The chemical problem at this site on the bacterial GTP-binding protein Era is one of mixed character. Its strands present backbone groups alongside aliphatic, aromatic and charged side chains, and the nearby helices add both acids and bases. A binder has to cover the nonpolar parts without stranding polar groups that would otherwise be solvated.

Target sequence: MRLKSEIWVKAYVRRLASAGQQAYVVRHGDDDAGAIYIRINLLDGTSCLFGPAPASLSGAETDRRWVGHFKGEARADMEVDASLEREARTDPDLWIVEVESRNGAHGLEGWLTDA

Starting minibinder, 94 residues: MDEYIEPALAQQRREEGLSDAEVRFRREVLQASRPAFPRIERAGLDDPDDIARELYKAYERQKNADPDSGFTVRKIVRVLRRFGVFVLAQRAAQ

The predicted pose of the binder on its target:
């Protein structure tokens, strides 16, 4: 059994805060199983976006995996906003966590995968 | 929590270098969120993101929230979260 989404999100935000990074919940999703999207705001008008990896990689695992949208590249904030709005129309239970990070550090390195 | 609105705005203005227009915008956002204050206090919420969620629900009901301008939602949530942090910090100092 993997952590509930609310618990994972709170732990992630607290871990980043303890490292001196600002992170916050932009959109509160389903507490139990809501998909978790992580937005890295580079504070220069662009952001990176990480979303849940395809379910085919989820087997009997207790970990979550993320894949970079836009091939992991930063995009203009408005483009990322529009992308997340489309995702939320399809899945109203999703979470959005925003991390403010000028250098792009986000704390997901161990959870990333390629789509 | 009403008593924290103007002090919190003063702090945000000082720390972020806000214009008069930006302060007016944030005041309107905080004023629209006031219906949530009794519920936040009664529940004893102590996580800034939980506080921001309740504040945003109240703000949204005041007809200022518009999903068509998603980037505005991010700005509002950040303002409300900063207010929650301010309230928690003031109470911890008392």
């Amino acid at each position: 059994m993997r952590l509930k989404s609310e618990i994972w999100v709170k732990a992630y935000v607290r871990r980043l805060a303890s490292a001196g990074q600002q992170a916050y919940v932009v959109r509160h999703g389903d507490d139990d199983a809501g998909a978790i999207y992580i937005r890295i705001n580079l504070l220069d008008g662009t952001s990176c976006l990480f979303g849940p990896a395809p379910a085919s990689l989820s087997g009997a695992e207790t970990d979550r995996r993320w894949v970079g949208h836009f091939k992991g590249e930063a995009r203009a904030d408005m483009e990322v906003d529009a992308s997340l709005e489309r995702e939320a129309r399809t899945d109203p239970d999703l979470w959005i966590v925003e991390v403010e990070s000028r250098n792009g550090a986000h704390g997901l390195e161990g959870w990333l995968t390629d789509a | 929590m009403d008593e924290y609105i103007e002090p919190a705005l003063a702090q945000q203005r000082r720390e972020e270098g806000l214009s008069d227009a930006e302060v007016r915008f944030r005041r309107e956002v905080l004023q629209a969120s006031r219906p949530a204050f009794p519920r936040i206090e009664r529940a004893g919420l102590d996580d800034p993101d939980d506080i921001a969620r309740e504040l945003y629900k109240a703000y949204e009901r005041q007809k200022n929230a518009d999903p068509d301008s998603g980037f505005t939602v991010r700005k509002i949530v950040r303002v409300l979260r900063r207010f929650g942090v301010f309230v928690l910090a003031q109470r911890a100092a008392q």

Every structure and outcome here is computed, not measured. Each trial makes one replacement in the incumbent, meaning the best design so far, and is judged against it.

## Trial 1: Asp49 to Ile

Isoleucine goes in place of Asp49, a helix 3 residue that rests against the target's Val25 and hydrogen-bonds to its backbone. Predicted binding trails that of the incumbent. No reliable pose emerges, but a hydrocarbon side chain cannot make that hydrogen bond, which may explain the loss.

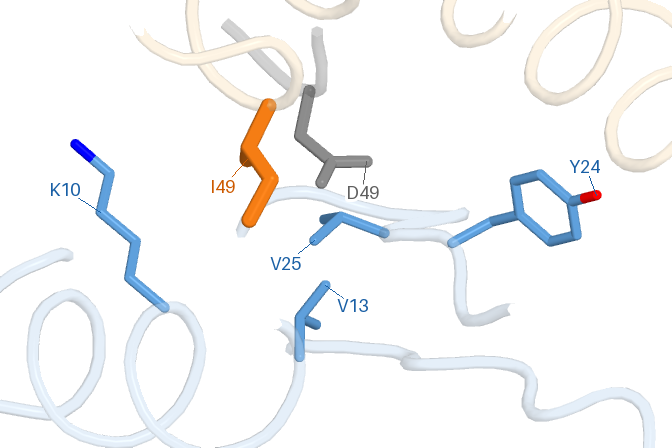
Isoleucine (orange) in place of Asp49 (gray), with target residues Lys10, Val13, Tyr24 and Val25 in blue. Each close-up shows one of several predicted models, with close polar atoms joined by dashes; the text goes by what most predictions agree on, which may be fewer bonds.

## Trial 2: Arg74 to Glu

Next is glutamate in place of Arg74, on helix 4. The arginine forms salt bridges with the target's Asp81 and Glu98 while lying against Val26 and the similarly charged Arg39. My read of the prediction: probably a large loss in affinity. The binder cannot be placed with confidence, plausibly because a negative charge would now face acidic partners.

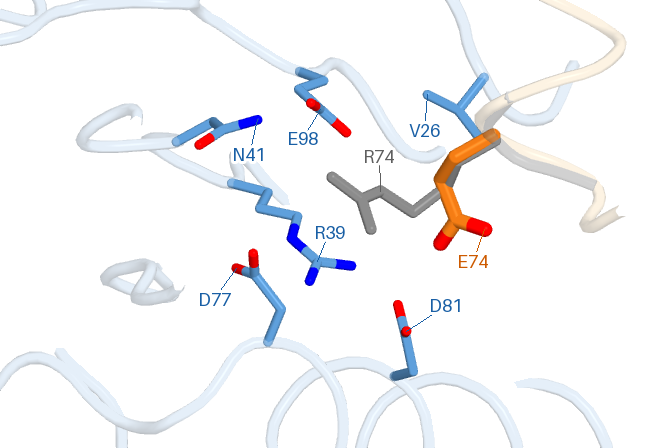
Glutamate in place of Arg74, laid onto the earlier pose, with target Arg39, Asp81 and Glu98.

## Trial 3: Asp49 to Asn

Asparagine in place of Asp49 puts an amide where a carboxylate meets the backbone of target Val25. Computed affinity turns out much higher, and this variant becomes the incumbent. Asn49 hydrogen-bonds to the target backbone at Ala23 as well as Val25, and touches Tyr24 and Val25. An amide can both donate and accept hydrogen bonds, which probably helps along this strand, at least in this version of the binder.

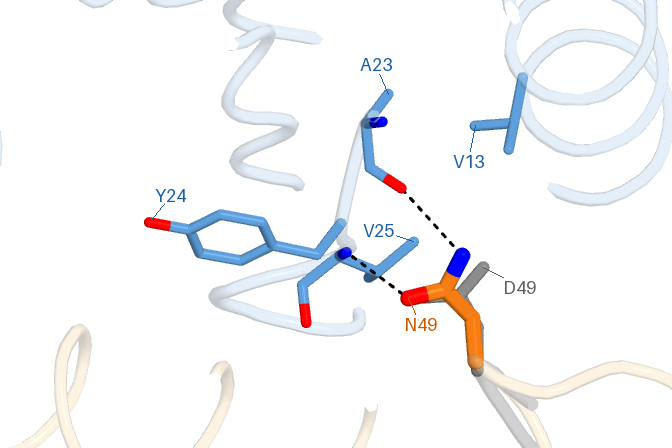
Asparagine in place of Asp49, with target Val13, Ala23, Tyr24 and Val25.

## Trial 4: Arg74 to Lys

Lysine in place of Arg74 offers a different cation to the arginine's partners, target Asp81 and Glu98. With this replacement, the binder is expected to bind far worse. There is no trustworthy pose to inspect. I infer that charge alone is insufficient, since lysine lacks arginine's reach and its broad, flat array of hydrogen-bond donors.

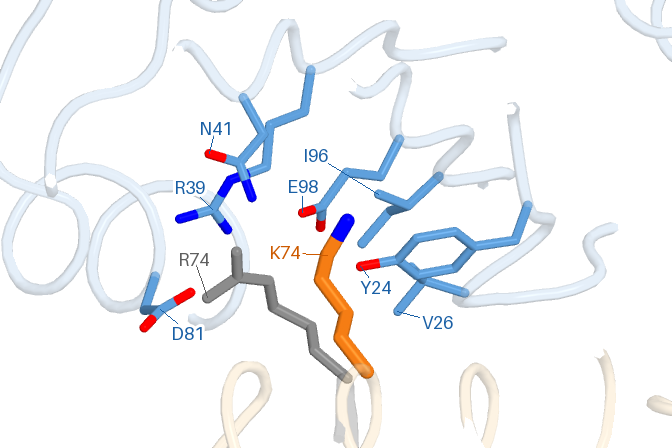
Lysine in place of Arg74, laid onto the earlier pose, with target Val26, Arg39, Asp81 and Glu98.

## Trial 5: Asp47 to Tyr

Here tyrosine stands in place of Asp47, a loop residue that pairs with the target's Lys10 and Arg14. For the modelled complex, this is a strongly affinity-reducing change. The new arrangement is uncertain, but the likely costs are a missing countercharge for that basic patch and a bulky ring to accommodate.

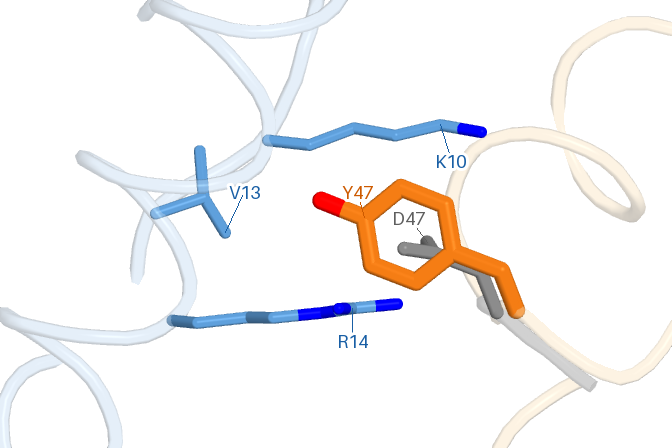
Tyrosine in place of Asp47, with target Lys10, Val13 and Arg14.

## Trial 6: Asp50 to Tyr

Tyrosine in place of Asp50 changes a helix 3 acid that bridges to target Lys10 but also sits near the negative Glu6. Predicted binding falls far behind the incumbent's, with no dependable pose. Any relief from repulsion by Glu6 seems outweighed by losing the salt bridge, adding bulk, or both.

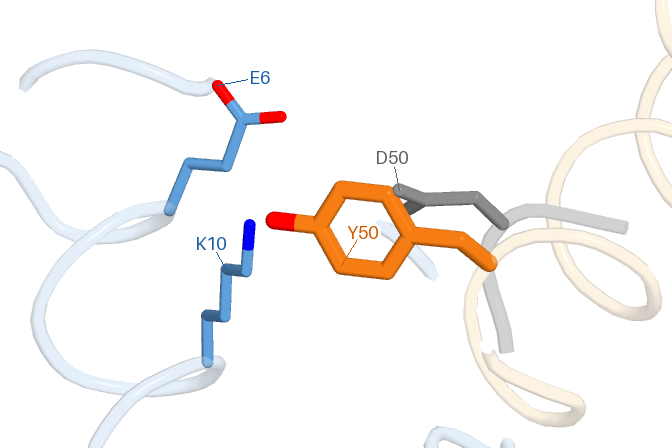
Tyrosine in place of Asp50, with target Glu6 and Lys10.

## Trial 7: Gly70 to Leu

Now take leucine in place of Gly70, on helix 4, whose only contact is a backbone hydrogen bond to target Glu85. I read the prediction as a probable large gain in affinity, and Leu70 joins Asn49 in the incumbent. The hydrogen bond persists, while the side chain nestles against the target's Asp81, Leu84, Glu85 and Ile96. Covering nonpolar surface that glycine cannot reach is the likely benefit, and leucine may also steady the helix.

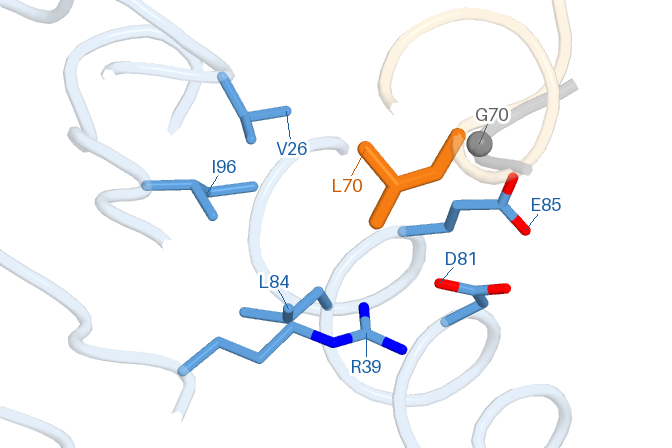
Leucine in place of Gly70, with target Asp81, Leu84, Glu85 and Ile96.

## Trial 8: Arg53 to Val

Valine goes in place of Arg53, which extends from helix 3 to lie against target His28 and hydrogen-bond to it. Modelled affinity comes out lower. Valine touches the target's Val25 and His28 but offers no hydrogen bond, a plausible cause. Elsewhere, binder Asp47 loses its bridge to target Lys10, and binder Asn49 its contact with target Tyr24.

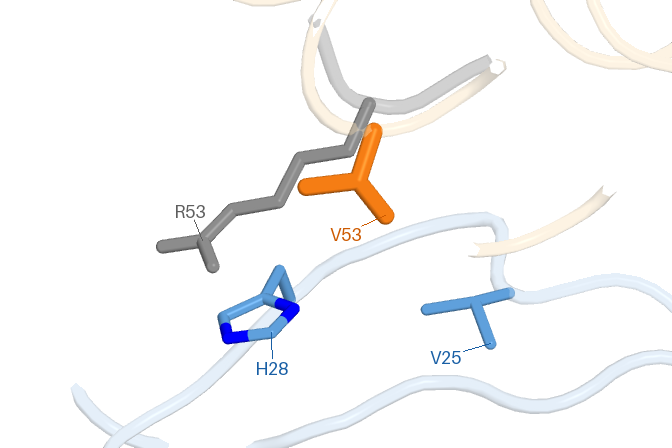
Valine in place of Arg53, with target Val25 and His28.

## Trial 9: Val73 to Ile

Isoleucine in place of Val73 enlarges a helix 4 residue that only grazes target Val26. The resulting binder is predicted to bind about equally well, so valine stays. Isoleucine also just brushes Val26, suggesting that its extra carbon buries little.

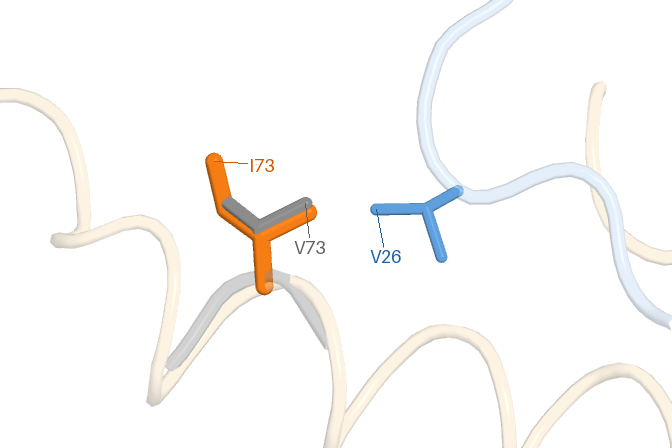
Isoleucine in place of Val73, with target Val26.

## Trial 10: Arg78 to Leu

This trial puts leucine in place of Arg78, a helix 4 residue that leans on target Tyr24 and pairs with Glu100. The change is computed to be affinity-reducing. Leucine keeps the Tyr24 contact, which points to the missing salt bridge as the cost.

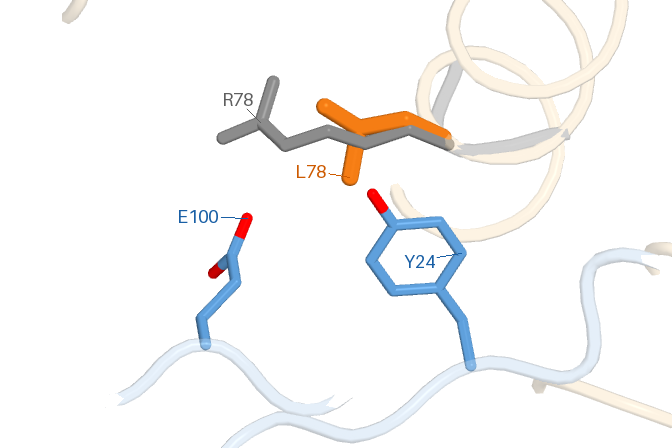
Leucine in place of Arg78, with target Tyr24 and Glu100.

## Trial 11: Arg81 to Phe

Further along helix 4 comes phenylalanine in place of the binder's Arg81. In the incumbent, this arginine touches target Tyr24 and hydrogen-bonds to the backbone of Ala23. Predicted binding surpasses the incumbent's, so Phe81 is carried forward. Its ring sits against the target's Gln22 and Tyr24. That packing apparently more than repays the loss of the hydrogen bond and of the bridge from binder Asp47 to target Lys10.

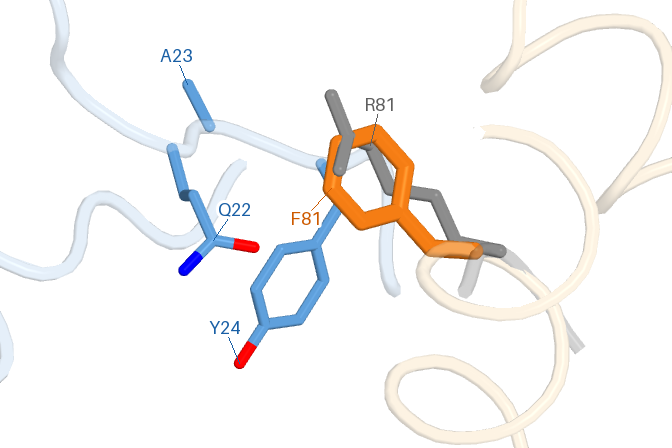
Phenylalanine in place of Arg81, with target Gln22, Ala23 and Tyr24.

## Trial 12: Asn49 to Asp

Aspartate in place of Asn49 revisits the starting residue, now with Leu70 and Phe81 present. The asparagine bonds to the target backbone at Ala23 and Val25 and touches Tyr24. Going by the prediction, there is probably no real difference, and Asn49 stays.

Aspartate keeps the Val25 hydrogen bond and contacts Tyr24 and Val25, but lacks the Ala23 bond. Binder Asp47 regains target Lys10, binder Asp50 approaches target Glu6, and binder Val77 leaves target Val26. These shifts may cancel, and asparagine's earlier advantage seems to depend on the rest of the interface.

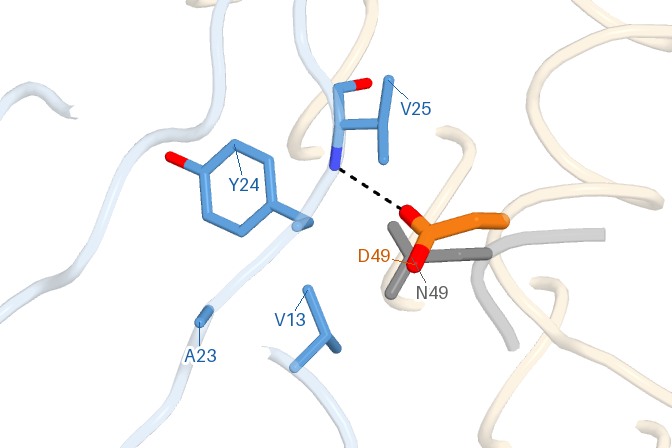
Aspartate in place of Asn49, with target Val13, Ala23, Tyr24 and Val25.

## Trial 13: Arg26 to Tyr

Tyrosine goes in place of the binder's Arg26, on helix 2, which has no lasting contact with Era. Computed affinity turns out essentially unchanged, and the incumbent stands. Tyrosine makes no consistent contact either, so the position probably lies outside the interface.

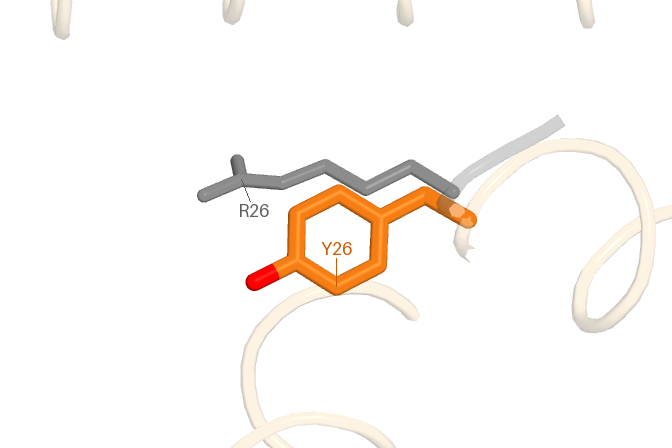
Tyrosine in place of Arg26, with no target residue near enough to draw.

## Trial 14: Arg74 to Gly

Glycine in place of Arg74 removes the side chain that meets target Val26, Arg39, Asp81 and Glu98. This binder is expected to bind much worse. Glycine only skims the target's Tyr24 and Val26, and binder Leu70 loses touch with target Asp81. Binder Asp47 recovers its bridge to target Lys10, but that appears poor compensation for the arginine's salt bridges and packing.

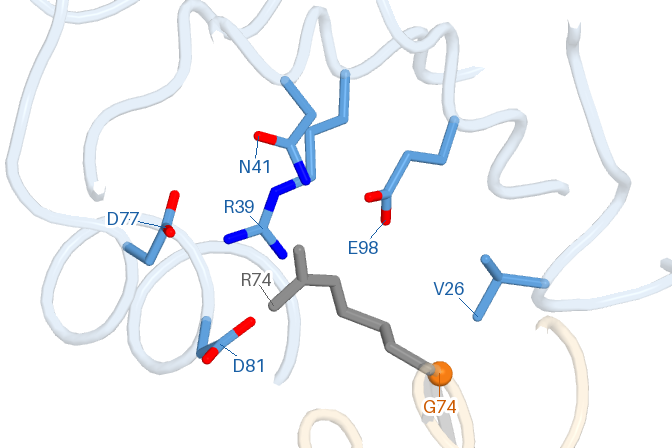
Glycine in place of Arg74, with target Val26, Arg39, Asp81 and Glu98.

## Trial 15: Val77 to Trp

Consider tryptophan in place of the binder's Val77, a helix 4 residue resting on target Val26. In the modelled complex, this sharply reduces affinity. Yet tryptophan contacts target Val25 and Val26 and hydrogen-bonds to the Val26 backbone, so the contacts do not explain the result. Strain from fitting so large a ring is one guess.

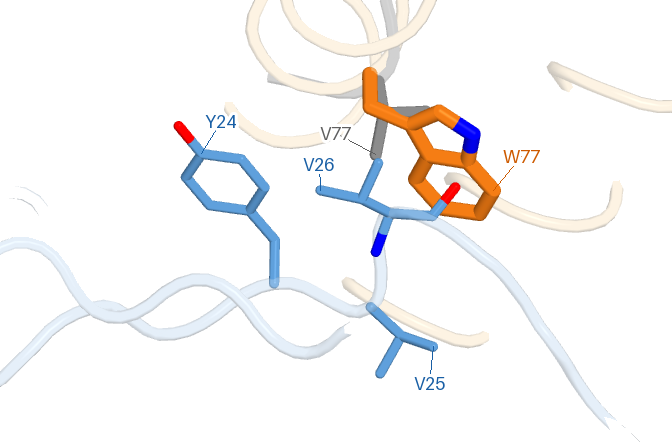
Tryptophan in place of Val77, with target Tyr24, Val25 and Val26.

## Trial 16: Arg53 to Pro

Proline in place of Arg53 again changes the residue that touches and hydrogen-bonds to target His28. Predicted binding lags behind the incumbent's. Proline has no persistent target contact, although binder Val77 picks up target Tyr24. As with valine, the absent His28 hydrogen bond is a likely cause, and proline may also disturb helix 3.

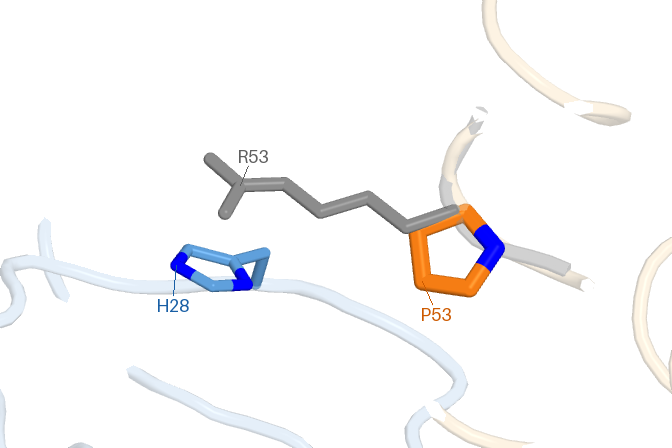
Proline in place of Arg53, with target His28.

## Trial 17: Arg74 to Met

Methionine in place of Arg74 sets a long, neutral chain where arginine lies along target Val26 and Arg39 and bridges to Asp81 and Glu98. My read on this prediction: probably a large drop in affinity. Methionine retains the Val26 and Arg39 contacts, while target Asp81 now touches binder Phe71 instead of Leu70. Since the packing at position 74 survives, the salt bridges look like the decisive loss.

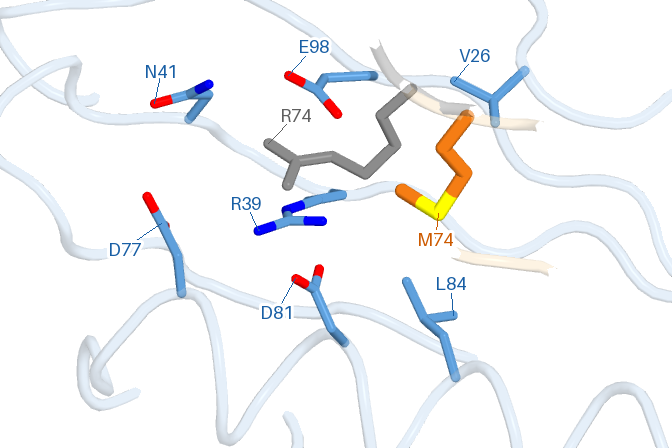
Methionine in place of Arg74, with target Val26, Arg39, Asp81 and Glu98.

## Trial 18: Leu70 to Lys

Lysine goes in place of Leu70, which sits against target Asp81, Leu84, Glu85 and Ile96 and makes a backbone hydrogen bond to Glu85. Modelled affinity turns out lower, so leucine stays. Despite the target's acids, lysine finds no stable partner, suggesting that this spot rewards nonpolar packing more than opposite charge.

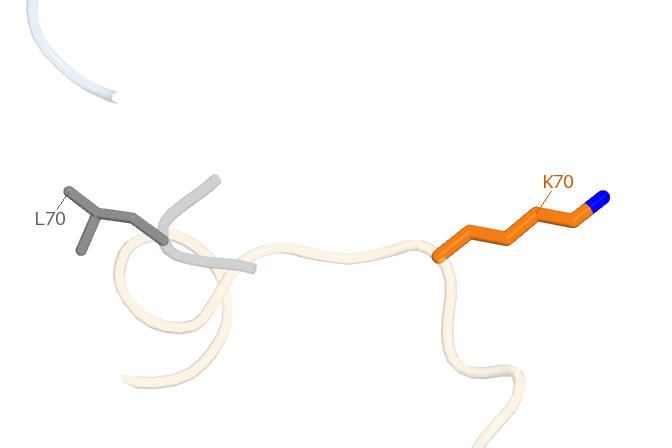
Lysine in place of Leu70, with the old binder laid onto the new pose and no target residue near enough to draw.

## The resulting design

The best of the series has asparagine in place of Asp49, leucine in place of Gly70 and phenylalanine in place of Arg81. It is predicted to bind far better than the start, with a confidently modelled interface.

Final sequence: MDEYIEPALAQQRREEGLSDAEVRFRREVLQASRPAFPRIERAGLDDPNDIARELYKAYERQKNADPDSLFTVRKIVRVLFRFGVFVLAQRAAQ

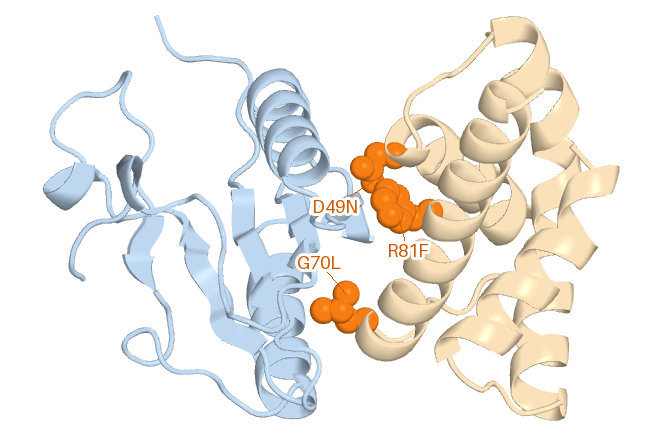
The whole final complex, with Era in pale blue, the binder in pale orange and the side chains that differ from the start as orange spheres.

## What Era wants from a binder

The predictions most consistently favor arginine at binder position 74, paired with target Asp81 and Glu98. Glutamate, lysine, glycine and methionine all fall far short. They also favor aspartates at 47 and 50 facing target Arg14 and Lys10, arginine at 53 for target His28, and arginine at 78 for target Glu100.

Nonpolar side chains are favored at particular spots: leucine at 70 against target Leu84 and Ile96, phenylalanine at 81 against target Gln22 and Tyr24, and a compact valine at 77 against target Val26. Position 49 suits a small polar residue that can hydrogen-bond to the target's strand backbone, with asparagine and aspartate comparable once Leu70 and Phe81 are present.

The replacements tried at binder positions 26 and 73 make little predicted difference. What the predictions discourage is tryptophan at 77, lysine at 70, and trading the polar partners at 47, 49, 50, 53, 74 or 78 for aliphatic or aromatic side chains.